Engineer: What surface does this nanobody cover on its target, pyridoxamine 5'-phosphate oxidase from Carnobacteriaceae?

The target sequence is: MNLIETYNGILNENNYLALATSVEGEANVRVVNYYENPAVPGILYIRTKNDKQKVVEFTANPVVAFATIIKSKYEYIRVQNAVIERCMEPLSEEIKLAFTKREPNFSEKNEGTVFFAIHFQSVSVTINPTSPALTVKF

The starting nanobody is: EVQLVESGGGLVQAGGSLGLSCSASGLIVEKSFNGWYRQAPGKQREFVARIFRSGSIDYADTVKGRFTISRDNAKNTVYLQMNSLKPEDTAVYYCSSISLNGQWYWGQGTLVTVSS

The predicted pose of the binder on its target:
């Protein structure tokens, strides 16, 4: 089994992740769309409106966790202790490519929209309910 | 072993300026997510400023325009320049760092007192 190919397969067949935050011991979670550039492993991108509560939470504590949403088969990735940061604007071409890969009509200029990069060094890959999760490092 | 050591705290009059520094050992500032927090007497510790690996910077609304975070990768040091200081900025200031594994590290703190 090629774990990197499995990881990439899960990412390519999924559009959503559950993104968990924690501020002063209080946890929160929501589902977000994610975007990735295959040439830049270990980073996922999201966008949101600047006035959303999650943006306040990222600023207070940028350490986050996430799991991809199971769509078919019992396959998902999970990341603990990822670090989220706001992207500098204007977005680099590298970041734009992540968005246009899934949205050919992507426009960076949308009122009140902000972009974040989620950094992680490793992921836990689950491929079936009876096997231990496997670790992929980048 | 990771250590963060703050320096530069002291007593300053309102309207004055003070520069804090945070010397790191056991981790590489350039590869980390570095910031400053503060805790005033009787209050919860609160976020002040953060500089990310990319160079992206966040500030608390209460300090925007007055405080500047920066880093010197060659010296493995993070700075907080505080201008236009107010009595409400009086607090113990803590340097923080988050490693690529999401591990938090904290300094022991340096006291800043702003007199009116």
């Amino acid at each position: 089994m090629n774990l990197i190919e499995t990881y990439n397969g899960i990412l390519n067949e999924n559009n959503y992740l559950a993104l968990a935050t924690s501020v002063e011991g209080e946890a929160n979670v929501r589902v977000v769309n994610y975007y990735e550039n295959p040439a830049v492993p270990g980073i996922l991108y999201i966008r949101t409106k600047n006035d959303k509560q999650k943006v306040v939470e990222f600023t207070a504590n940028p350490v986050v966790a996430f799991a991809t949403i199971i769509k078919s088969k019992y396959e998902y990735i999970r990341v603990q202790n990822a670090v989220i940061e706001r992207c500098m604007e204007p977005l680099s071409e590298e970041i734009k490519l992540a968005f246009t890969k899934r949205e050919p009509n992507f426009s960076e200029k949308n009122e009140g929209t902000v972009f974040f990069a989620i950094h992680f060094q490793s992921v836990s890959v689950t491929i079936n309910p009876t096997s231990p999760a496997l670790t992929v490092k980048f | 072993e990771v250590q963060l050591v703050e320096s530069g705290g002291g007593l300053v009059q309102a309207g004055g300026s003070l520069g804090l520094s945070c010397s790191a050992s056991g981790l590489i500032v350039e590869k980390s997510f570095n910031g400053w927090y503060r805790q005033a007497p009787g209050k919860q510790r609160e976020f002040v400023a953060r500089i990310f690996r990319s160079g992206s910077i966040d500030y608390a609304d209460t300090v925007k325009g007055r405080f500047t975070i920066s880093r010197d990768n060659a010296k493995n040091t993070v700075y907080l320049q505080m201008n236009s200081l107010k009595p409400e900025d009086t607090a113990v200031y803590y340097c923080s760092s988050i490693s690529l594994n999401g591990q938090w590290y904290w300094g022991q703190g340096t006291l800043v007192t702003v007199s009116s």

Analyst: It covers a helix end and loop at target T59 to P62, and neighbouring strands bearing V63, V83, E85, R86 and H119. Binder CDR2 faces the charged E85 and R86, CDR3 covers the nonpolar P62 and V63, and the framework meets the helix. Numbering is sequential along each chain, with no antibody scheme. All structures and binding effects here are predicted, not measured.

Engineer: What is the expected effect of the binder mutation F52->S?

Analyst: It is expected to enhance binding greatly. This CDR2 position rests against target E85 with either side chain, and binder S54 gains a backbone hydrogen bond to E85. Removing the ring may let the loop settle against the strand. This becomes the parent sequence, on which subsequent trials build.

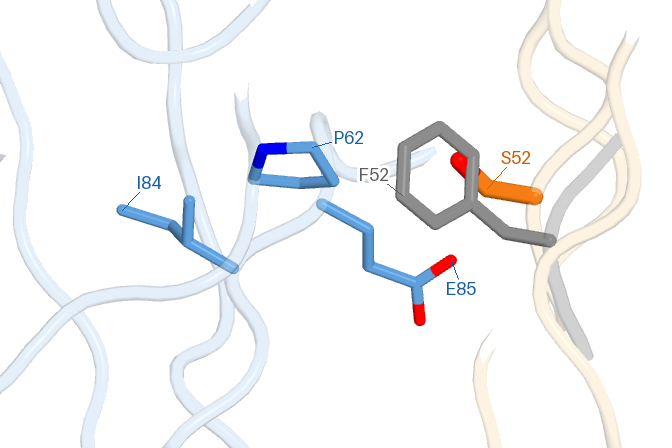
F52->S, with the old side chain gray, the new one orange, and target P62, I84 and E85 blue. These views use one predicted model apiece and draw its polar contacts as dashes; only those that persist from model to model count as bonds in the text.

Engineer: Is N101->Q/G102->F likely to strengthen binding?

Analyst: No, it is predicted to weaken it sharply, so the parent stays. Both original CDR3 residues only graze the target, around N81, and the variant has no reliable placement. Losing glycine's flexibility could disturb the loop, but neither mutation is isolated.

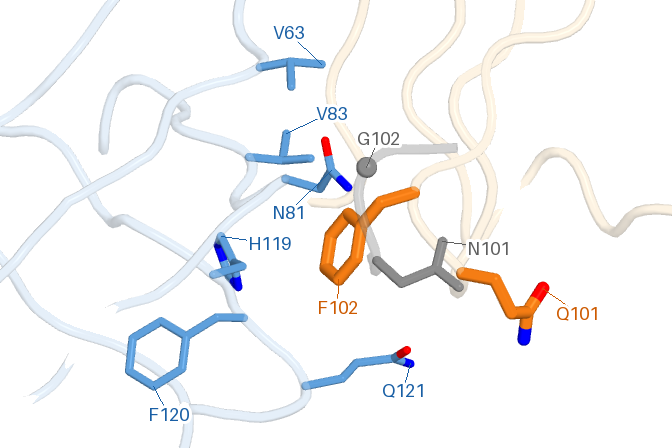
N101->Q/G102->F near target V63, N81, V83 and Q121.

Engineer: Does S56->I/I98->T give the target a stronger partner than the parent sequence?

Analyst: No, a much weaker one is predicted. In the parent, S56 in CDR2 hydrogen-bonds to the backbone of target R86, and I98 in CDR3 lies on target P62, V63 and V83. The variant cannot be placed confidently, so crowding at 56 and lost hydrophobic contact at 98 are only possibilities.

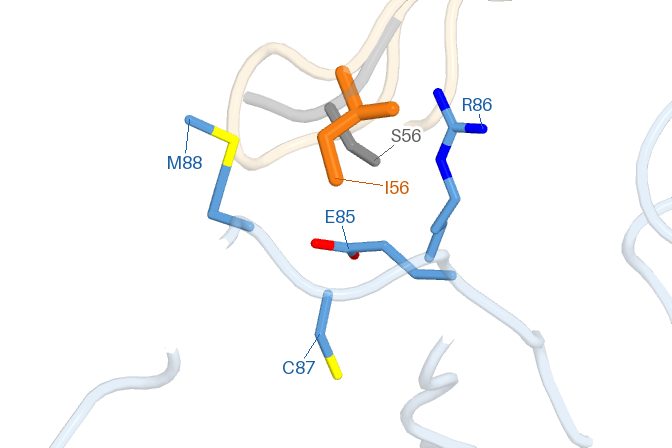
S56->I beside target E85, R86 and M88.

Engineer: What should S32->N/S52->Y/S54->D do to binding?

Analyst: It is expected to diminish it greatly. Binder S32 in CDR1 has no stable target contact, while S52 and S54 both engage target E85. Aspartate at 54 might repel that glutamate, but no dependable model of the complex emerges to show it.

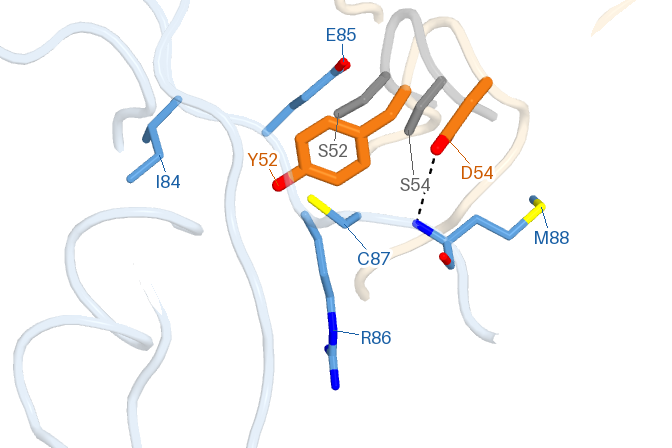
S52->Y and S54->D along target I84 to M88.

Engineer: Is S56->A/S99->D likely to tighten binding?

Analyst: Yes, a gain is predicted, and both mutations join the parent sequence. A56 gives up serine's hydrogen bond but nestles against target R86 and M88. Position 99 in CDR3 only brushes target V83, before and after. A small nonpolar group may suit 56, though the credit cannot be divided.

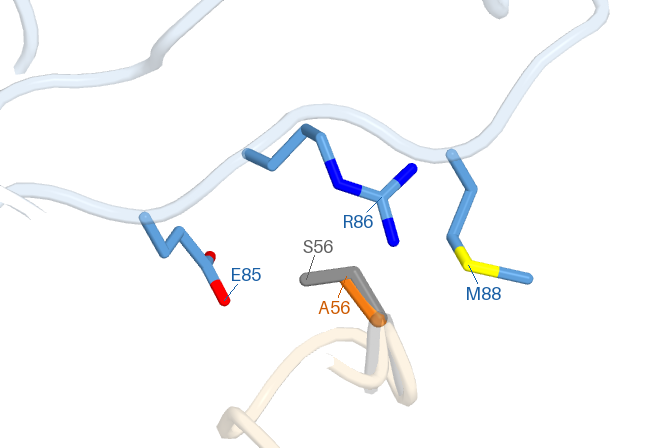
S56->A with target E85, R86 and M88.

Engineer: Does S54->D alone make a stronger partner?

Analyst: No, a weaker one is computed. Serine's two hydrogen bonds to target E85 give way to a negative charge beside that glutamate, and repulsion is the likely cost. Binder S52 picks up a hydrogen bond to E85, while I98 loses target V83. The parent stays.

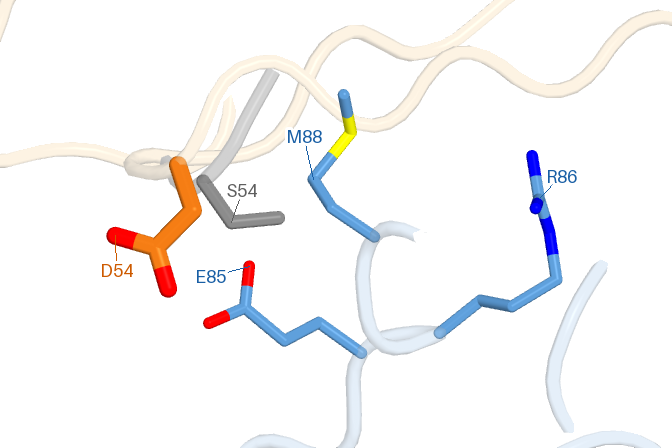
S54->D near target E85, R86 and M88.

Engineer: What is the expected effect of F33->L/S52->Y/S54->D?

Analyst: It is expected to enhance binding, and all three enter the parent sequence. L33 in CDR1 keeps target V83 and E85 and trades H119 for P62. Y52 spans target E85 and R86, and D54 now hydrogen-bonds to the backbone of target M88. The unchanged binder R53 gains a salt bridge to E85 and a hydrogen bond to H119, although CDR3 sheds some packing.

The same mutations at 52 and 54 fare badly alongside S32->N on an earlier parent, so context matters. Perhaps the smaller leucine lets CDR2 rearrange, presenting arginine to E85 instead of aspartate.

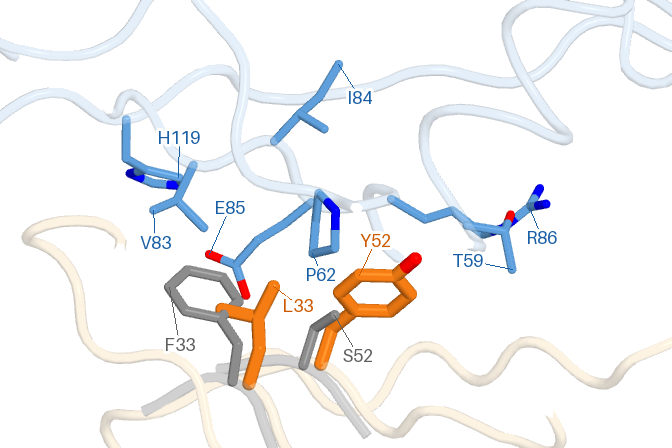
F33->L and S52->Y among target P62, V83, E85, R86 and H119.

Engineer: Is Y52->W likely to strengthen binding?

Analyst: No, the prediction is weaker binding. Tryptophan keeps target E85 and R86 and also reaches T59 and P62, but binder L33 loses E85, and A56 loses R86 and M88. The larger ring seems to displace its neighbours, and tyrosine stays.

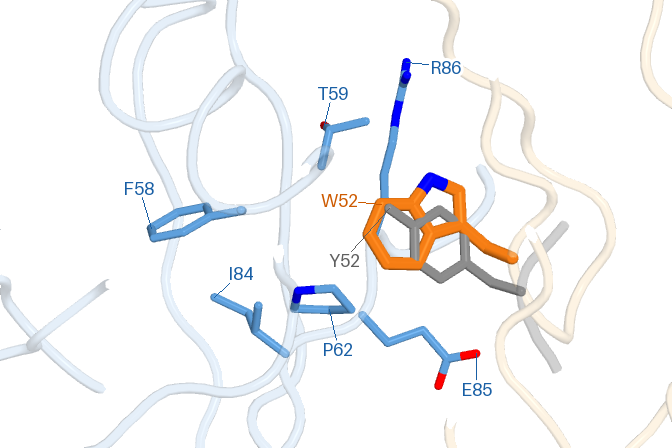
Y52->W with target T59, P62, E85 and R86.

Engineer: Does D54->E give the target a stronger partner?

Analyst: No, a roughly equivalent one is predicted. The longer acid loses the hydrogen bond to target M88 and scarcely reaches that residue, and binder A56 loses M88 too. Those contacts therefore appear to contribute little. The parent keeps D54.

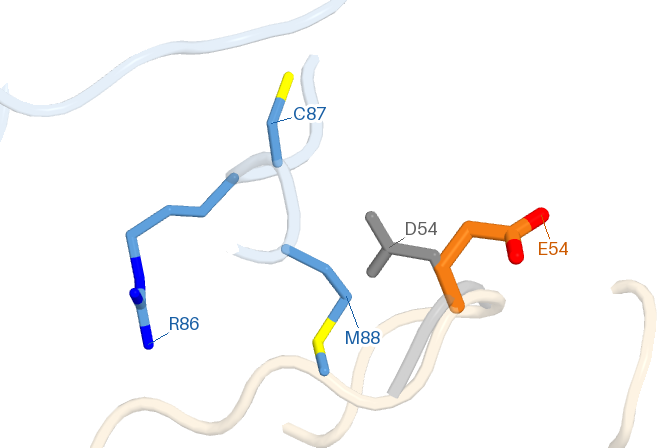
D54->E beside target R86, C87 and M88.

Engineer: How is D58->E expected to affect binding?

Analyst: It is expected to diminish it. Binder D58, at the end of CDR2, touches target T59 and forms a salt bridge with R86. Glutamate retains the bridge and hydrogen-bonds to T59, so the contacts do not explain the decline.

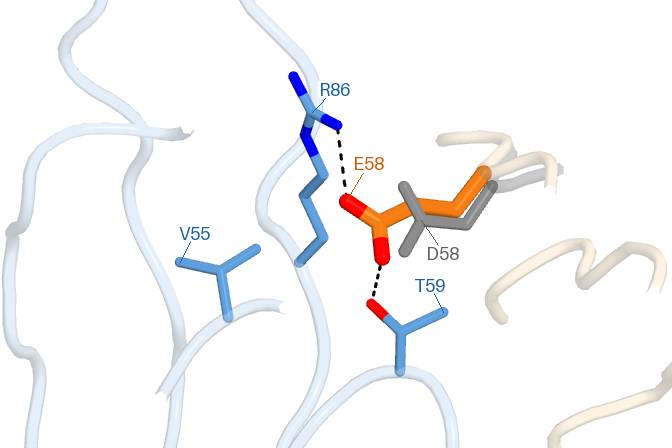
D58->E near target V55, T59 and R86.

Engineer: Is Y52->H/R53->Y/N101->Y likely to improve binding?

Analyst: No, a large loss is predicted. Y53 still lies against target E85 and H119, but without arginine's salt bridge or its hydrogen bond to H119. H52 does not reach target R86, and binder D54 ends up near E85's negative charge. Y101 adds packing against target Q121, which apparently cannot offset the poorer charge pairing.

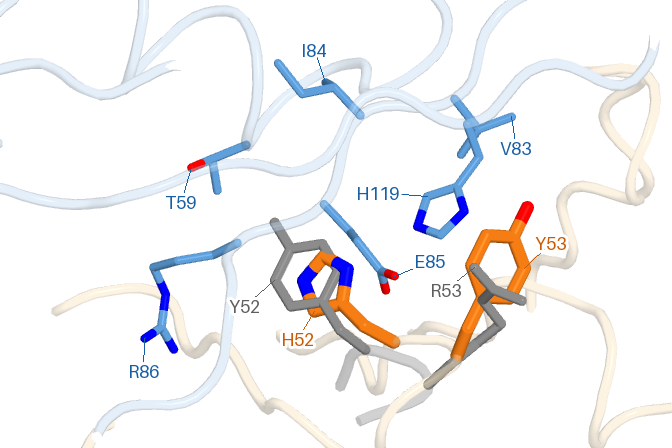
Y52->H and R53->Y facing target E85, R86 and H119.

Engineer: Does L33->F/Y52->F make a stronger partner than the parent sequence?

Analyst: No, the modelled binding is far weaker. With both starting phenylalanines back, 33 exchanges target P62 for H119, and 52 loses target R86. Binder R53 loses its salt bridge, and D54 again sits near target E85, although CDR3 recovers some contacts. This suggests that L33, Y52 or both hold CDR2 where its charges suit the target.

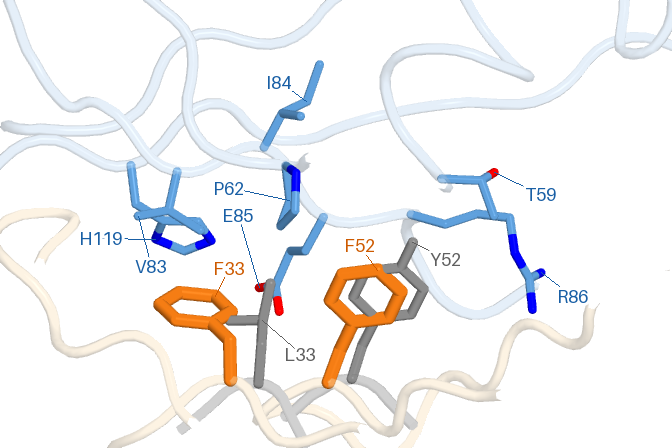
L33->F/Y52->F among target P62, V83, E85, R86 and H119.

Engineer: What is the expected effect of D58->Q?

Analyst: It is expected to diminish binding severely. Neutral glutamine cannot form the salt bridge with target R86, and the variant has no trustworthy bound arrangement. Since glutamate costs less here, charge probably matters most, with aspartate's shorter reach also preferred.

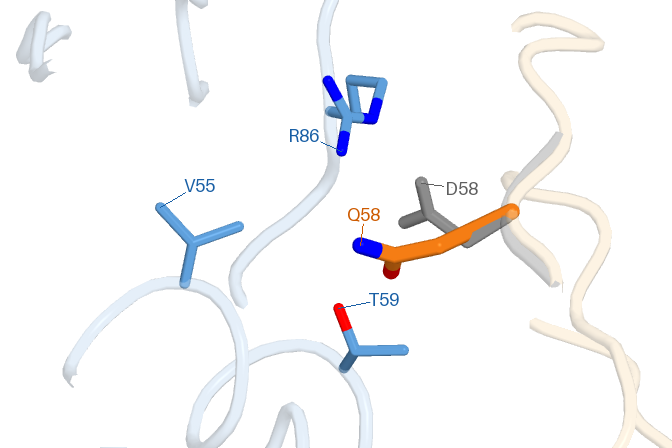
D58->Q, laid onto the parent's pose, near target V55, T59 and R86.

Engineer: Is R53->H/I98->M likely to strengthen binding?

Analyst: No, it is predicted to weaken it greatly. H53 hydrogen-bonds to target E85 but lacks the salt bridge and the bond to H119. M98 extends from target P62 onto V63 and V83, while binder W104 loses V63. Losing arginine's charge is a plausible cause, though methionine may share the blame.

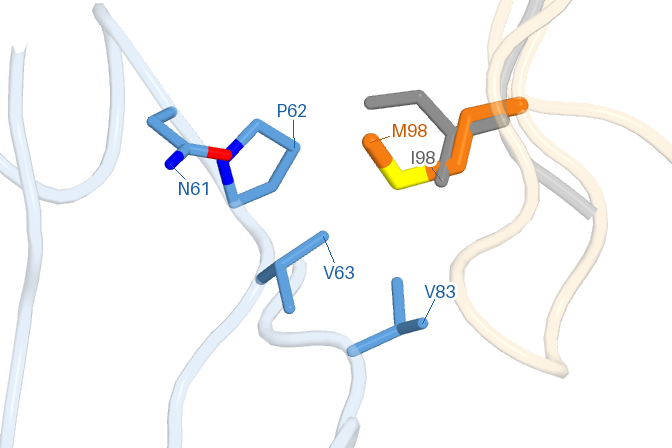
I98->M beside target N61, P62, V63 and V83.

Engineer: Does D99->M/G102->L give the target a stronger partner?

Analyst: No, a weaker one is expected. L102 adds contacts with target V63, N81, A82 and V83, while position 99 still only skims V83. Binder L100 gains target H119, and A56 loses M88. These contacts do not account for the drop. Both trials replacing G102 fare worse, hinting that the loop needs glycine, but each carries another mutation.

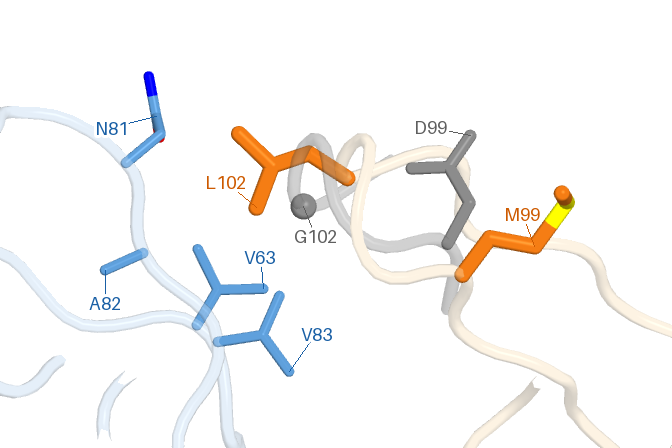
D99->M/G102->L near target V63, N81, A82 and V83.

Engineer: Which design comes out best overall?

Analyst: The one carrying F33->L/F52->Y/S54->D/S56->A/S99->D relative to the start. It is predicted to bind far better than the starting nanobody, with a confidently modelled interface.

Its sequence is: EVQLVESGGGLVQAGGSLGLSCSASGLIVEKSLNGWYRQAPGKQREFVARIYRDGAIDYADTVKGRFTISRDNAKNTVYLQMNSLKPEDTAVYYCSSIDLNGQWYWGQGTLVTVSS

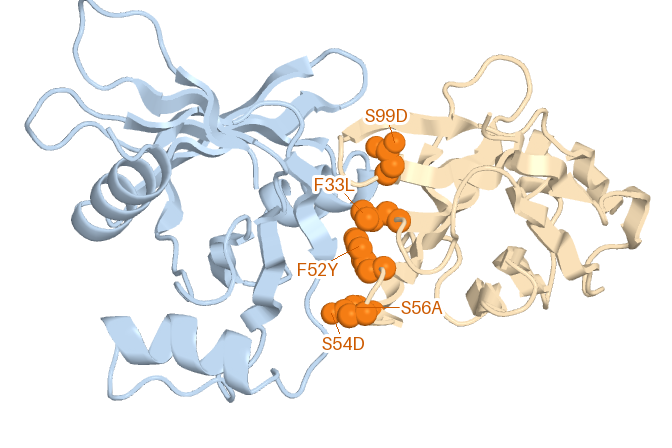
The final complex, with the target pale blue, the binder pale orange, and side chains that differ from the start as orange spheres.

Engineer: What does this target want from a binder?

Analyst: The predictions favor opposite charges for its two adjacent charged residues: binder R53 for target E85, and binder D58 for target R86. They favor leucine at 33 together with tyrosine at 52, which appear to support that pairing, and a small residue at 56. Binder Y37, F47 and R50 hold the helix end, and the hydrophobic I98 and W104 cover the region around target P62, though none of these five is varied alone.

They disfavor neutralizing 53 or 58, lengthening 58, and putting tryptophan at 52. An acid at 54 appears acceptable only when it sits away from target E85. Extra CDR3 packing never accompanies a predicted gain in these trials, so the charge pairing in CDR2 deserves priority.